The target is a DUF1203 domain-containing protein, and the sequence shown may be just one domain of it. The site combines hydrophobic strand residues with charged loops and the edge of a helix. The binder is a helical miniprotein of 71 residues. All structures here are models, and every binding outcome is predicted from them rather than measured.

Target sequence: MTSFRLSGLDPAPFAPLFALSDDALAQQHILRMRADSHPGYPCRVSLEDAFEGDVLLLLPFEHLPEASPYRSSGPIFVRQDAPRRVLAPGEVPPYVTRRTISLRVYDDAHQMIAADVVDGPSVGDALRHAFVDPHAAYIHLHNAKRGCFSCRADRIA

Starting binder: MTLREIFRALFARLSPEDRKEFREEYPEADDDPDGIDPEDLMHMVMYMIRLLRRSGTGADSLREITRELNR

Modelled complex:
Amino acid sequence: MTSFRLSGLDPAPFAPLFALSDDALAQQHILRMRADSHPGYPCRVSLEDAFEGDVLLLLPFEHLPEASPYRSSGPIFVRQDAPRRVLAPGEVPPYVTRRTISLRVYDDAHQMIAADVVDGPSVGDALRHAFVDPHAAYIHLHNAKRGCFSCRADRIA
Amino acid sequence: MTLREIFRALFARLSPEDRKEFREEYPEADDDPDGIDPEDLMHMVMYMIRLLRRSGTGADSLREITRELNR
Repeated sequence: MTSFRLSGLDPAPFAPLFALSDDALAQQHILRMRADSHPGYPCRVSLEDAFEGDVLLLLPFEHLPEASPYRSSGPIFVRQDAPRRVLAPGEVPPYVTRRTISLRVYDDAHQMIAADVVDGPSVGDALRHAFVDPHAAYIHLHNAKRGCFSCRADRIA
Repeated sequence: MTLREIFRALFARLSPEDRKEFREEYPEADDDPDGIDPEDLMHMVMYMIRLLRRSGTGADSLREITRELNR
């Protein structure tokens, strides 16, 4: 039976950035800030919205760096000291379910072979359906409103 | 500093002409800027940085604002 796993980004590339001064961050087009509300600051590493007072970076991120027409980047939040979230099979967290999601299905050549916009609570069923196609190599979730990258889904057996 | 503090600092640096352009692009910001979702505020902040760079008054605006707000 086809299932899926959602995963946060590897924190390793972001960890050194938190040690930089605000000037050095700004030279890289990165902002350090504190969350002033919850929810609203979705961390791409922990797959959890930050809480008031948490330190975050707002930074450019190339979520699809491959040489294809779909090569793309955009802004993301990453919370300081966020543990990488790798969810249980079929688990969809509130980070996803509280939002409207644009699903983008890619094949091994990094071509978008299917797409849909679904309500967050329906994402689990939509991912299972999309992964029935053996050409579906991975799926990117984007927050549908502004189109920012959210997380990656992979098939699991 | 918070994203709302950054927003206010950037908006204060816009010329009257650039404020008008910003409000035309983001009319929701006039109604309740404190009630705006942070992901929307993020987009508005990035837009204002672009306006400041275009006008020549924002060459290092992000660095300058960061220093001022973290004093």

On the target, strand residues Leu31, Met33, Leu58, Pro75 and Phe77 offer a nonpolar surface, loops carry Asp36, Lys145 and Arg146, and a helix presents Asp22 and Asp23. Every mutation is made in the binder, and each round is compared with the baseline, the best design up to that point.

Round 1 puts proline in place of Met1, serine in place of Arg63 and methionine in place of Thr66, and the calculation favors the set. Pro1 keeps the backbone hydrogen bond to target Arg34, and Met66 lies against target Asp22 as threonine did. Ser63 trades packing on target Gln27 for a hydrogen bond to target Asp23, a plausible source of the gain. All three mutations enter the baseline.

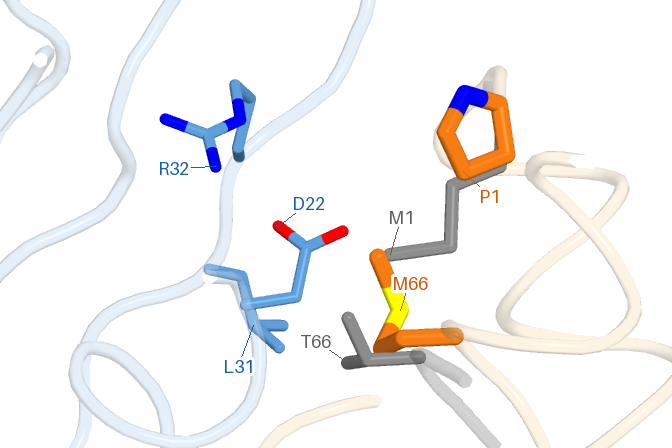
Pro1 and Met66 near target Asp22, Leu31 and Arg32, with old side chains gray, new ones orange and target residues blue. The close-ups each come from a single predicted structure, whose polar contacts are dashed; the description keeps to bonds found in a majority of the models.

Round 2, with glutamate in place of Pro1, tryptophan in place of Thr2 and tyrosine in place of Ile6, is strongly disfavored. Trp2 and Tyr6 both reach target Met33, but Glu1 gives up the backbone bond to target Arg34 and moves to target Asp36. The new aromatic contacts may not repay the loss of that strand-like pairing.

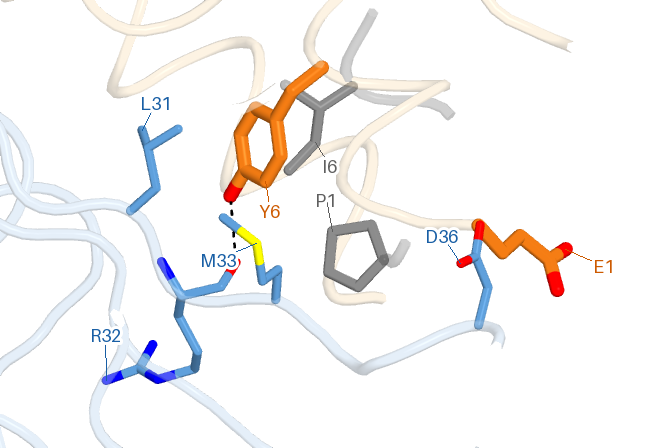
Tyrosine in place of Ile6 and glutamate in place of Pro1, with target Leu31, Arg32, Met33 and Asp36.

Round 3 tries asparagine in place of Ile6, glutamine in place of Glu28 and valine in place of Ala59. The calculation disfavors it heavily. None of these positions makes much contact before or after, but binder Met46 comes off target Pro75 and binder Leu62 off target Leu31. A polar residue at position 6 may unsettle the nonpolar packing nearby.

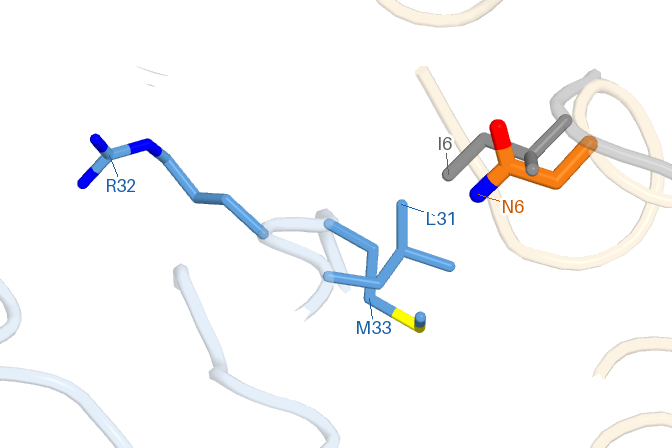
Asparagine in place of Ile6, with target Leu31, Arg32 and Met33.

Arginine in place of Ile6, glycine in place of Pro38 and methionine in place of Leu62 make up round 4, which is strongly disfavored. The binder shifts. Arg6 and Gly38 hydrogen-bond to the target backbone, but proline's packing on target Gly40 and Tyr41 disappears, as does leucine's on target Ala26 and Leu31. The bond from binder Pro1 to target Arg34 also breaks.

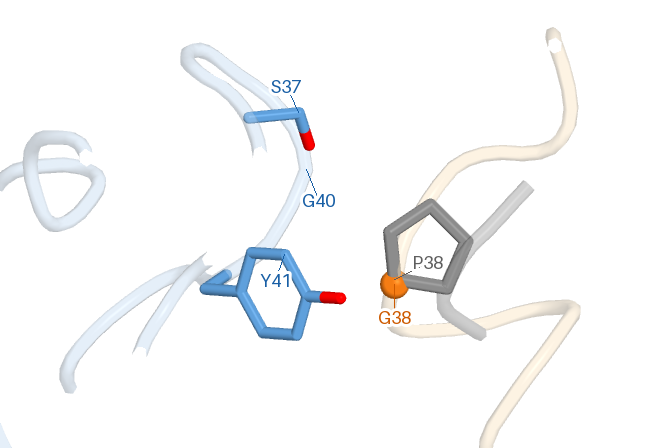
Glycine in place of Pro38, with target Ser37, Gly40 and Tyr41.

In round 5, proline in place of Ile6 and glutamate in place of Met46 are disfavored by a wide margin. The binder can no longer be placed with confidence, so the explanation rests on chemistry alone. Proline tends to break a helix, and glutamate would bring a charge to where methionine covered target Leu58 and Pro75.

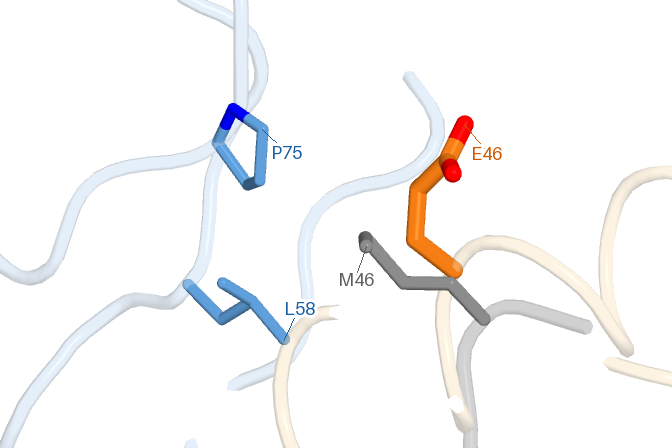
Glutamate in place of Met46, with target Leu58 and Pro75.

Round 6 pairs arginine in place of Glu39 with leucine in place of Met42, and the calculation strongly disfavors the pair. Leu42 still rests on target Leu58, Pro75 and Phe77. Arg39, however, loses glutamate's hydrogen bond to the backbone of target Arg146 and sits near target Arg99, where like charges probably repel.

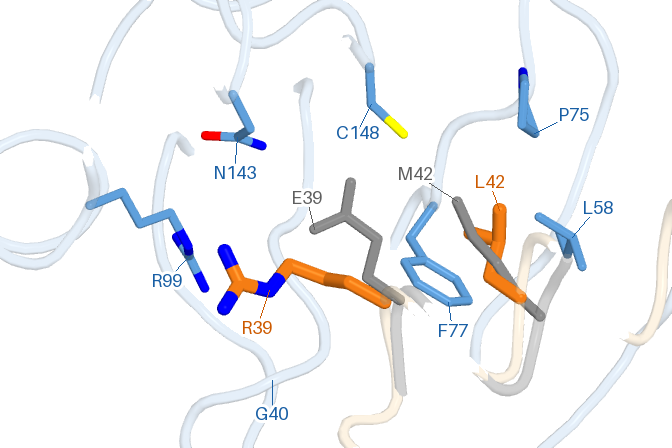
Leu42 and Arg39, with target Gly40, Leu58, Pro75, Phe77, Arg99, Asn143 and Cys148.

Round 7 introduces glutamine in place of Arg50, alanine in place of Gly58 and valine in place of Ile65, a combination the calculation favors. Only Ala58 reaches the target, grazing its His29, so direct contacts explain little. Alanine may steady the fourth helix better than glycine. Elsewhere, binder Ile6 settles on target Met33, and binder Tyr26 and Glu28 engage target Arg146. This becomes the baseline.

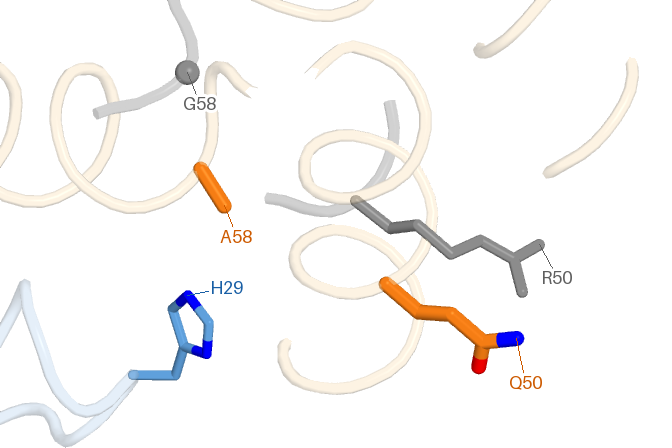
Alanine in place of Gly58 and glutamine in place of Arg50, with target His29.

Round 8, with glutamine in place of Asp40 and tyrosine in place of both Met46 and Leu62, is strongly disfavored. Both tyrosines pack on target Leu31 and hydrogen-bond to the target backbone. Gln40 keeps a hydrogen bond to target Arg146, but a neutral amide cannot reproduce aspartate's salt bridges to that residue and target Lys145, a likely cost.

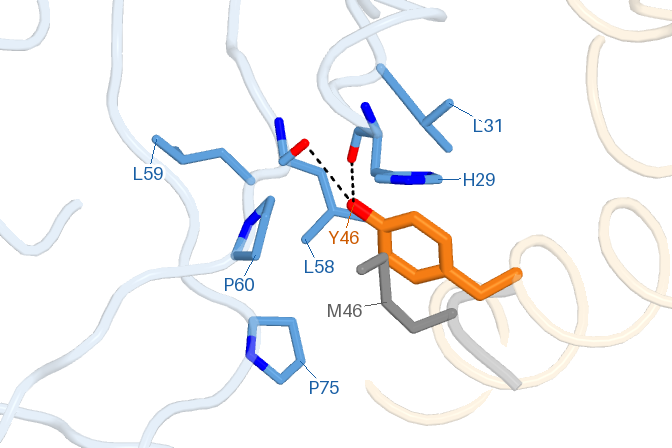
Tyrosine in place of Met46, with target His29, Leu31, Leu58, Leu59, Pro60 and Pro75.

Valine in place of Leu3 and alanine in place of His43 follow in round 9, and the calculation weighs heavily against them. Val3 still meets target Met33 and Tyr41, while Ala43 keeps target Arg146 but loses target Pro75. Both side chains are smaller and may leave the interface underfilled.

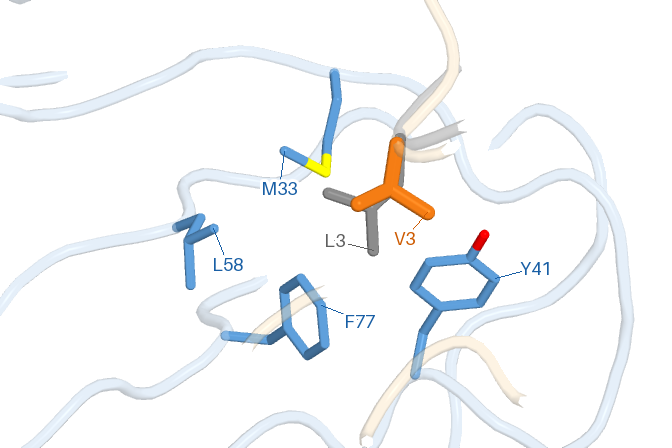
Valine in place of Leu3, with target Met33, Tyr41, Leu58 and Phe77.

Round 10 places tryptophan in place of Glu39, aspartate in place of His43 and asparagine in place of Ile49. It is strongly disfavored, and the binder changes position. In this baseline, Glu39 forms a salt bridge with target Arg99 and a hydrogen bond with target Asn143; Trp39 exchanges these for packing around target Phe77 and Cys148. Asp43 gains a salt bridge to target Arg146 but leaves target Pro75, and Asn49 withdraws from target His29.

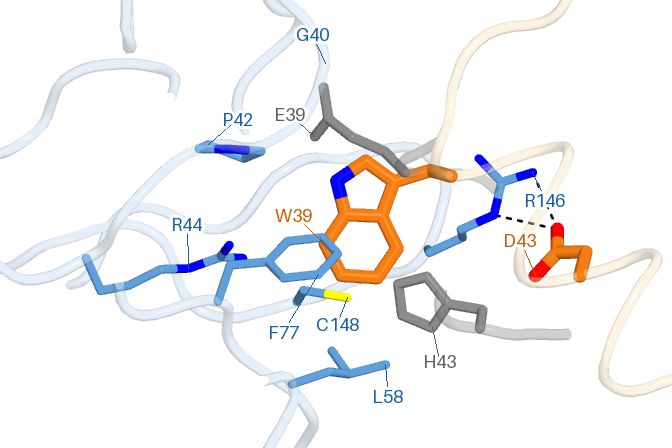
Trp39 and Asp43, with target Gly40, Pro42, Arg44, Leu58, Phe77, Arg146 and Cys148.

For round 11, isoleucine in place of both Leu3 and Val45, with phenylalanine in place of Tyr47, is neither favored nor disfavored. Ile3 adds target Phe77 to its contacts, Ile45 settles on target Leu58, and position 47 stays clear of the target. The extra packing brings no evident net gain, and the baseline stands.

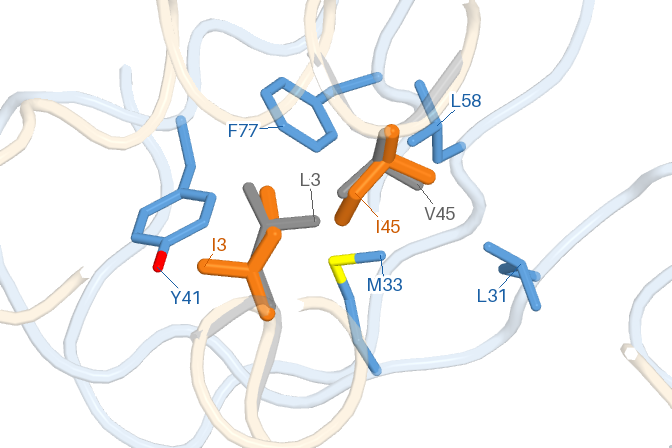
Ile3 and Ile45, with target Leu31, Met33, Tyr41, Leu58 and Phe77.

Round 12 has glutamine in place of Arg4, aspartate in place of Glu39 and glycine in place of Ala58, and the calculation disfavors it sharply. Gln4 loses the salt bridge to target Asp36, and Gly58 no longer brushes target His29. Asp39 keeps its charge but engages neither target Arg99 nor Asn143, suggesting that length matters here too.

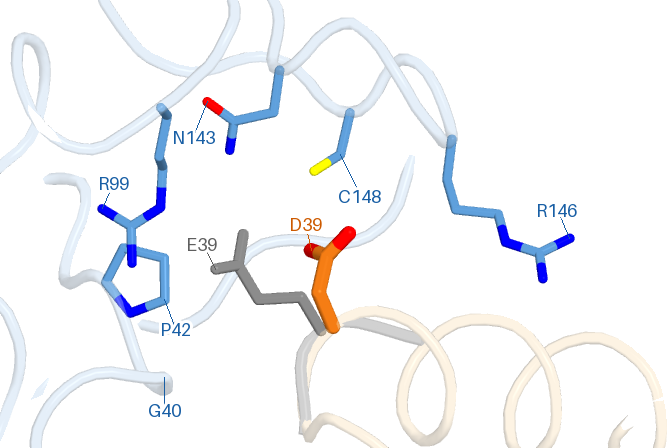
Aspartate in place of Glu39, with target Gly40, Pro42, Arg99, Asn143, Arg146 and Cys148.

In round 13, tyrosine in place of Met42, histidine in place of Arg53 and phenylalanine in place of Ser63 are strongly disfavored. Tyr42 keeps much of methionine's packing and bonds to target Arg44, but loses target Ile76. His53 only skims target His29, on which arginine rested. Phe63 cannot hydrogen-bond to target Asp23, and binder Arg67 also loses its salt bridge there.

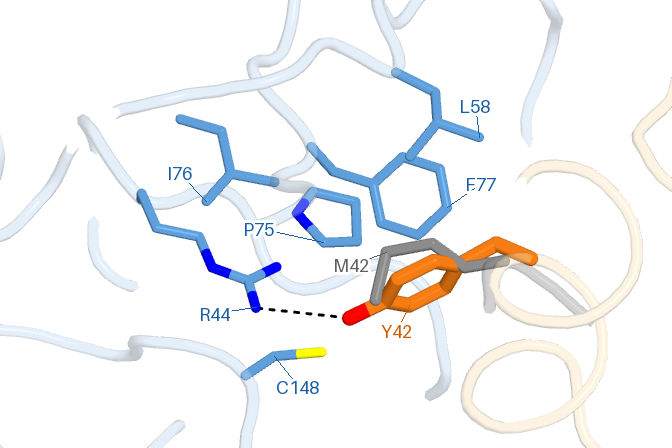
Tyrosine in place of Met42, with target Arg44, Leu58, Pro75, Ile76, Phe77 and Cys148.

Round 14 combines leucine in place of Asp40, methionine in place of Leu62 and aspartate in place of Ser63. The calculation disfavors it. Leu40 forfeits the salt bridges to target Lys145 and Arg146, Met62 retains only slight contact with target Leu31, and Asp63 replaces a hydrogen bond with a like charge beside target Asp23. Any of these could contribute.

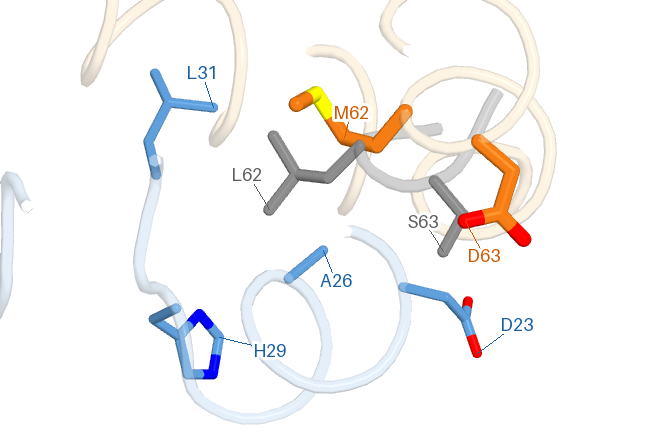
Met62 and Asp63, with target Asp23, Ala26, His29 and Leu31.

Round 15, with isoleucine in place of Leu3 and histidine in place of Met46, is favored by the calculation. Ile3 again reaches target Phe77 as well as Met33 and Tyr41. His46 keeps target Pro75 but releases target Leu58 and Pro60, while binder Val45 takes up packing on that leucine. Since Ile3 also appeared in the neutral round 11, the gain may depend on histidine or on the pairing. Both mutations join the baseline.

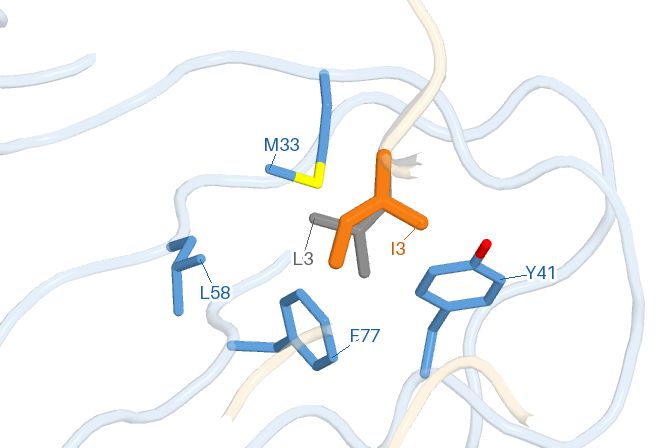
Isoleucine in place of Leu3, with target Met33, Tyr41, Leu58 and Phe77.

Isoleucine in place of Met42, histidine in place of Arg53 and alanine in place of Leu62 form round 16, which the calculation strongly disfavors. Ile42 falls short of target Ile76 and Cys148, His53 loses arginine's hydrogen bond and packing with target His29, and Ala62 scarcely reaches target Ala26 and Leu31. Each shorter side chain covers less of the site.

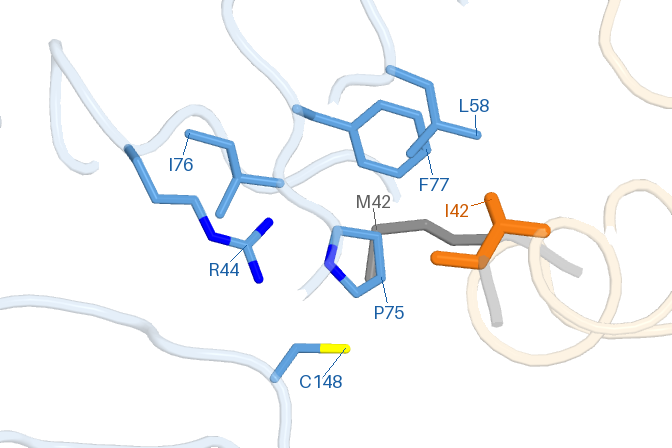
Isoleucine in place of Met42, with target Arg44, Leu58, Pro75, Ile76, Phe77 and Cys148.

Round 17 uses valine in place of Met42, isoleucine in place of His43 and methionine in place of Leu62, and is disfavored. Ile43 preserves histidine's contacts, and Met62 keeps leucine's while adding target Ile30. Val42, like isoleucine before it, misses target Ile76 and Cys148, which points to the value of methionine's long, flexible chain.

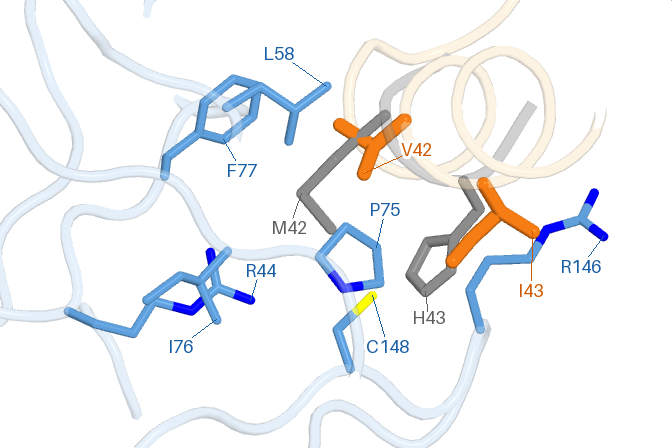
Val42 and Ile43, with target Arg44, Leu58, Pro75, Ile76, Phe77, Arg146 and Cys148.

In round 18, methionine in place of Leu10, glycine in place of Pro38 and phenylalanine in place of Leu62 are heavily disfavored. Position 10 had little contact to lose. Gly38 again swaps proline's packing on target Gly40 and Tyr41 for a backbone hydrogen bond, and may loosen the third helix. Phe62 keeps target Leu31 but loses target Ala26 and His29.

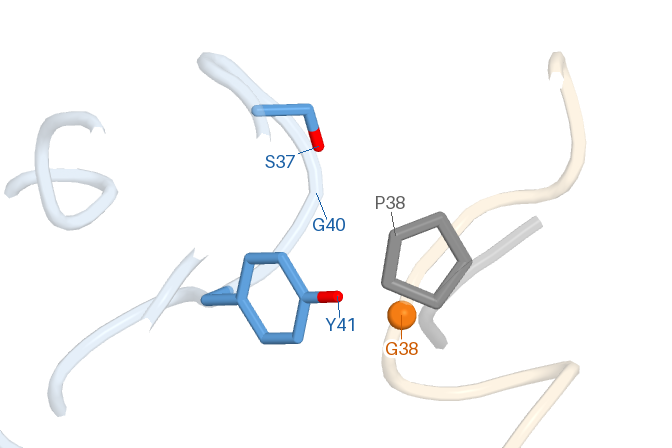
Glycine in place of Pro38, with target Ser37, Gly40 and Tyr41.

Round 19 brings serine in place of Thr2, methionine in place of Ile3 and asparagine in place of Asp40, and the calculation disfavors it strongly. Ser2 loosens its hold on target Asp36, with which binder Arg4 also loses its salt bridge, and Met3 leaves target Tyr41. Asn40 resembles aspartate in shape but offers only a hydrogen bond to target Arg146, again suggesting a need for negative charge.

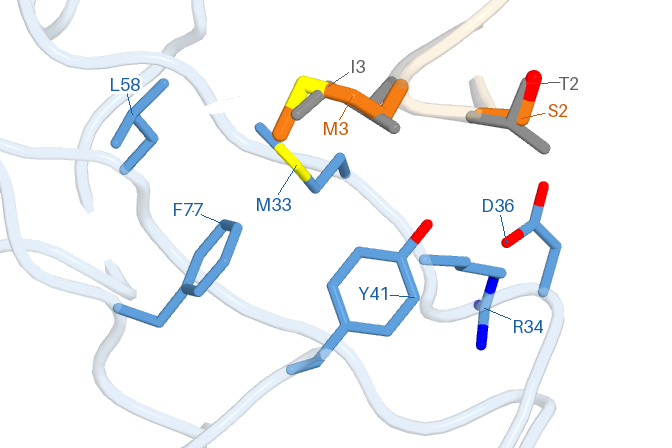
Met3 and Ser2, with target Met33, Arg34, Asp36, Tyr41, Leu58 and Phe77.

The best design is the baseline from round 15, which carries the mutations of rounds 1, 7 and 15. The calculation strongly favors it over the starting binder and models its interface with confidence.

Final binder: PTIREIFRALFARLSPEDRKEFREEYPEADDDPDGIDPEDLMHMVHYMIQLLRRSGTAADSLSEVMRELNR

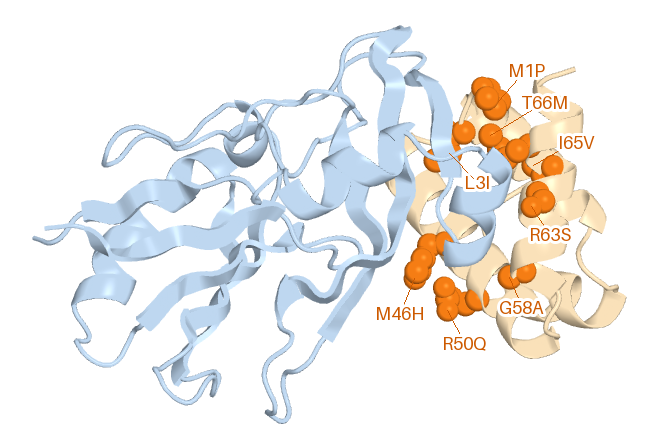
The final complex, with the target pale blue, the binder pale orange and side chains that differ from the start as orange spheres.

Because mutations came in groups, the preferences of single positions are inferred. The predictions favor close nonpolar packing on the target's strands: binder Met42 across target Leu58, Pro75, Ile76, Phe77 and Cys148, isoleucine or leucine at binder position 3 against target Met33 and Tyr41, and binder Ile6 beside it. Binder Pro38 covers target Gly40 and Tyr41, binder Leu62 fits against target Ala26, His29 and Leu31, and binder histidines 43 and 46 rest on target Pro75.

Around this center, the predictions favor complementary polar groups. Binder Glu39 reaches target Arg99, binder Asp40 pairs with target Lys145 and Arg146, and binder Arg4 pairs with target Asp36. Binder Ser63 and Arg67 engage target Asp23, binder Arg53 holds target His29, and the binder's first residue bonds to the backbone of target Arg34. The changes to avoid, on these predictions, are neutralizing or reversing those charges, shortening the central side chains, replacing Pro38 with glycine, and trading a snug aliphatic fit for larger aromatics, even when they add hydrogen bonds.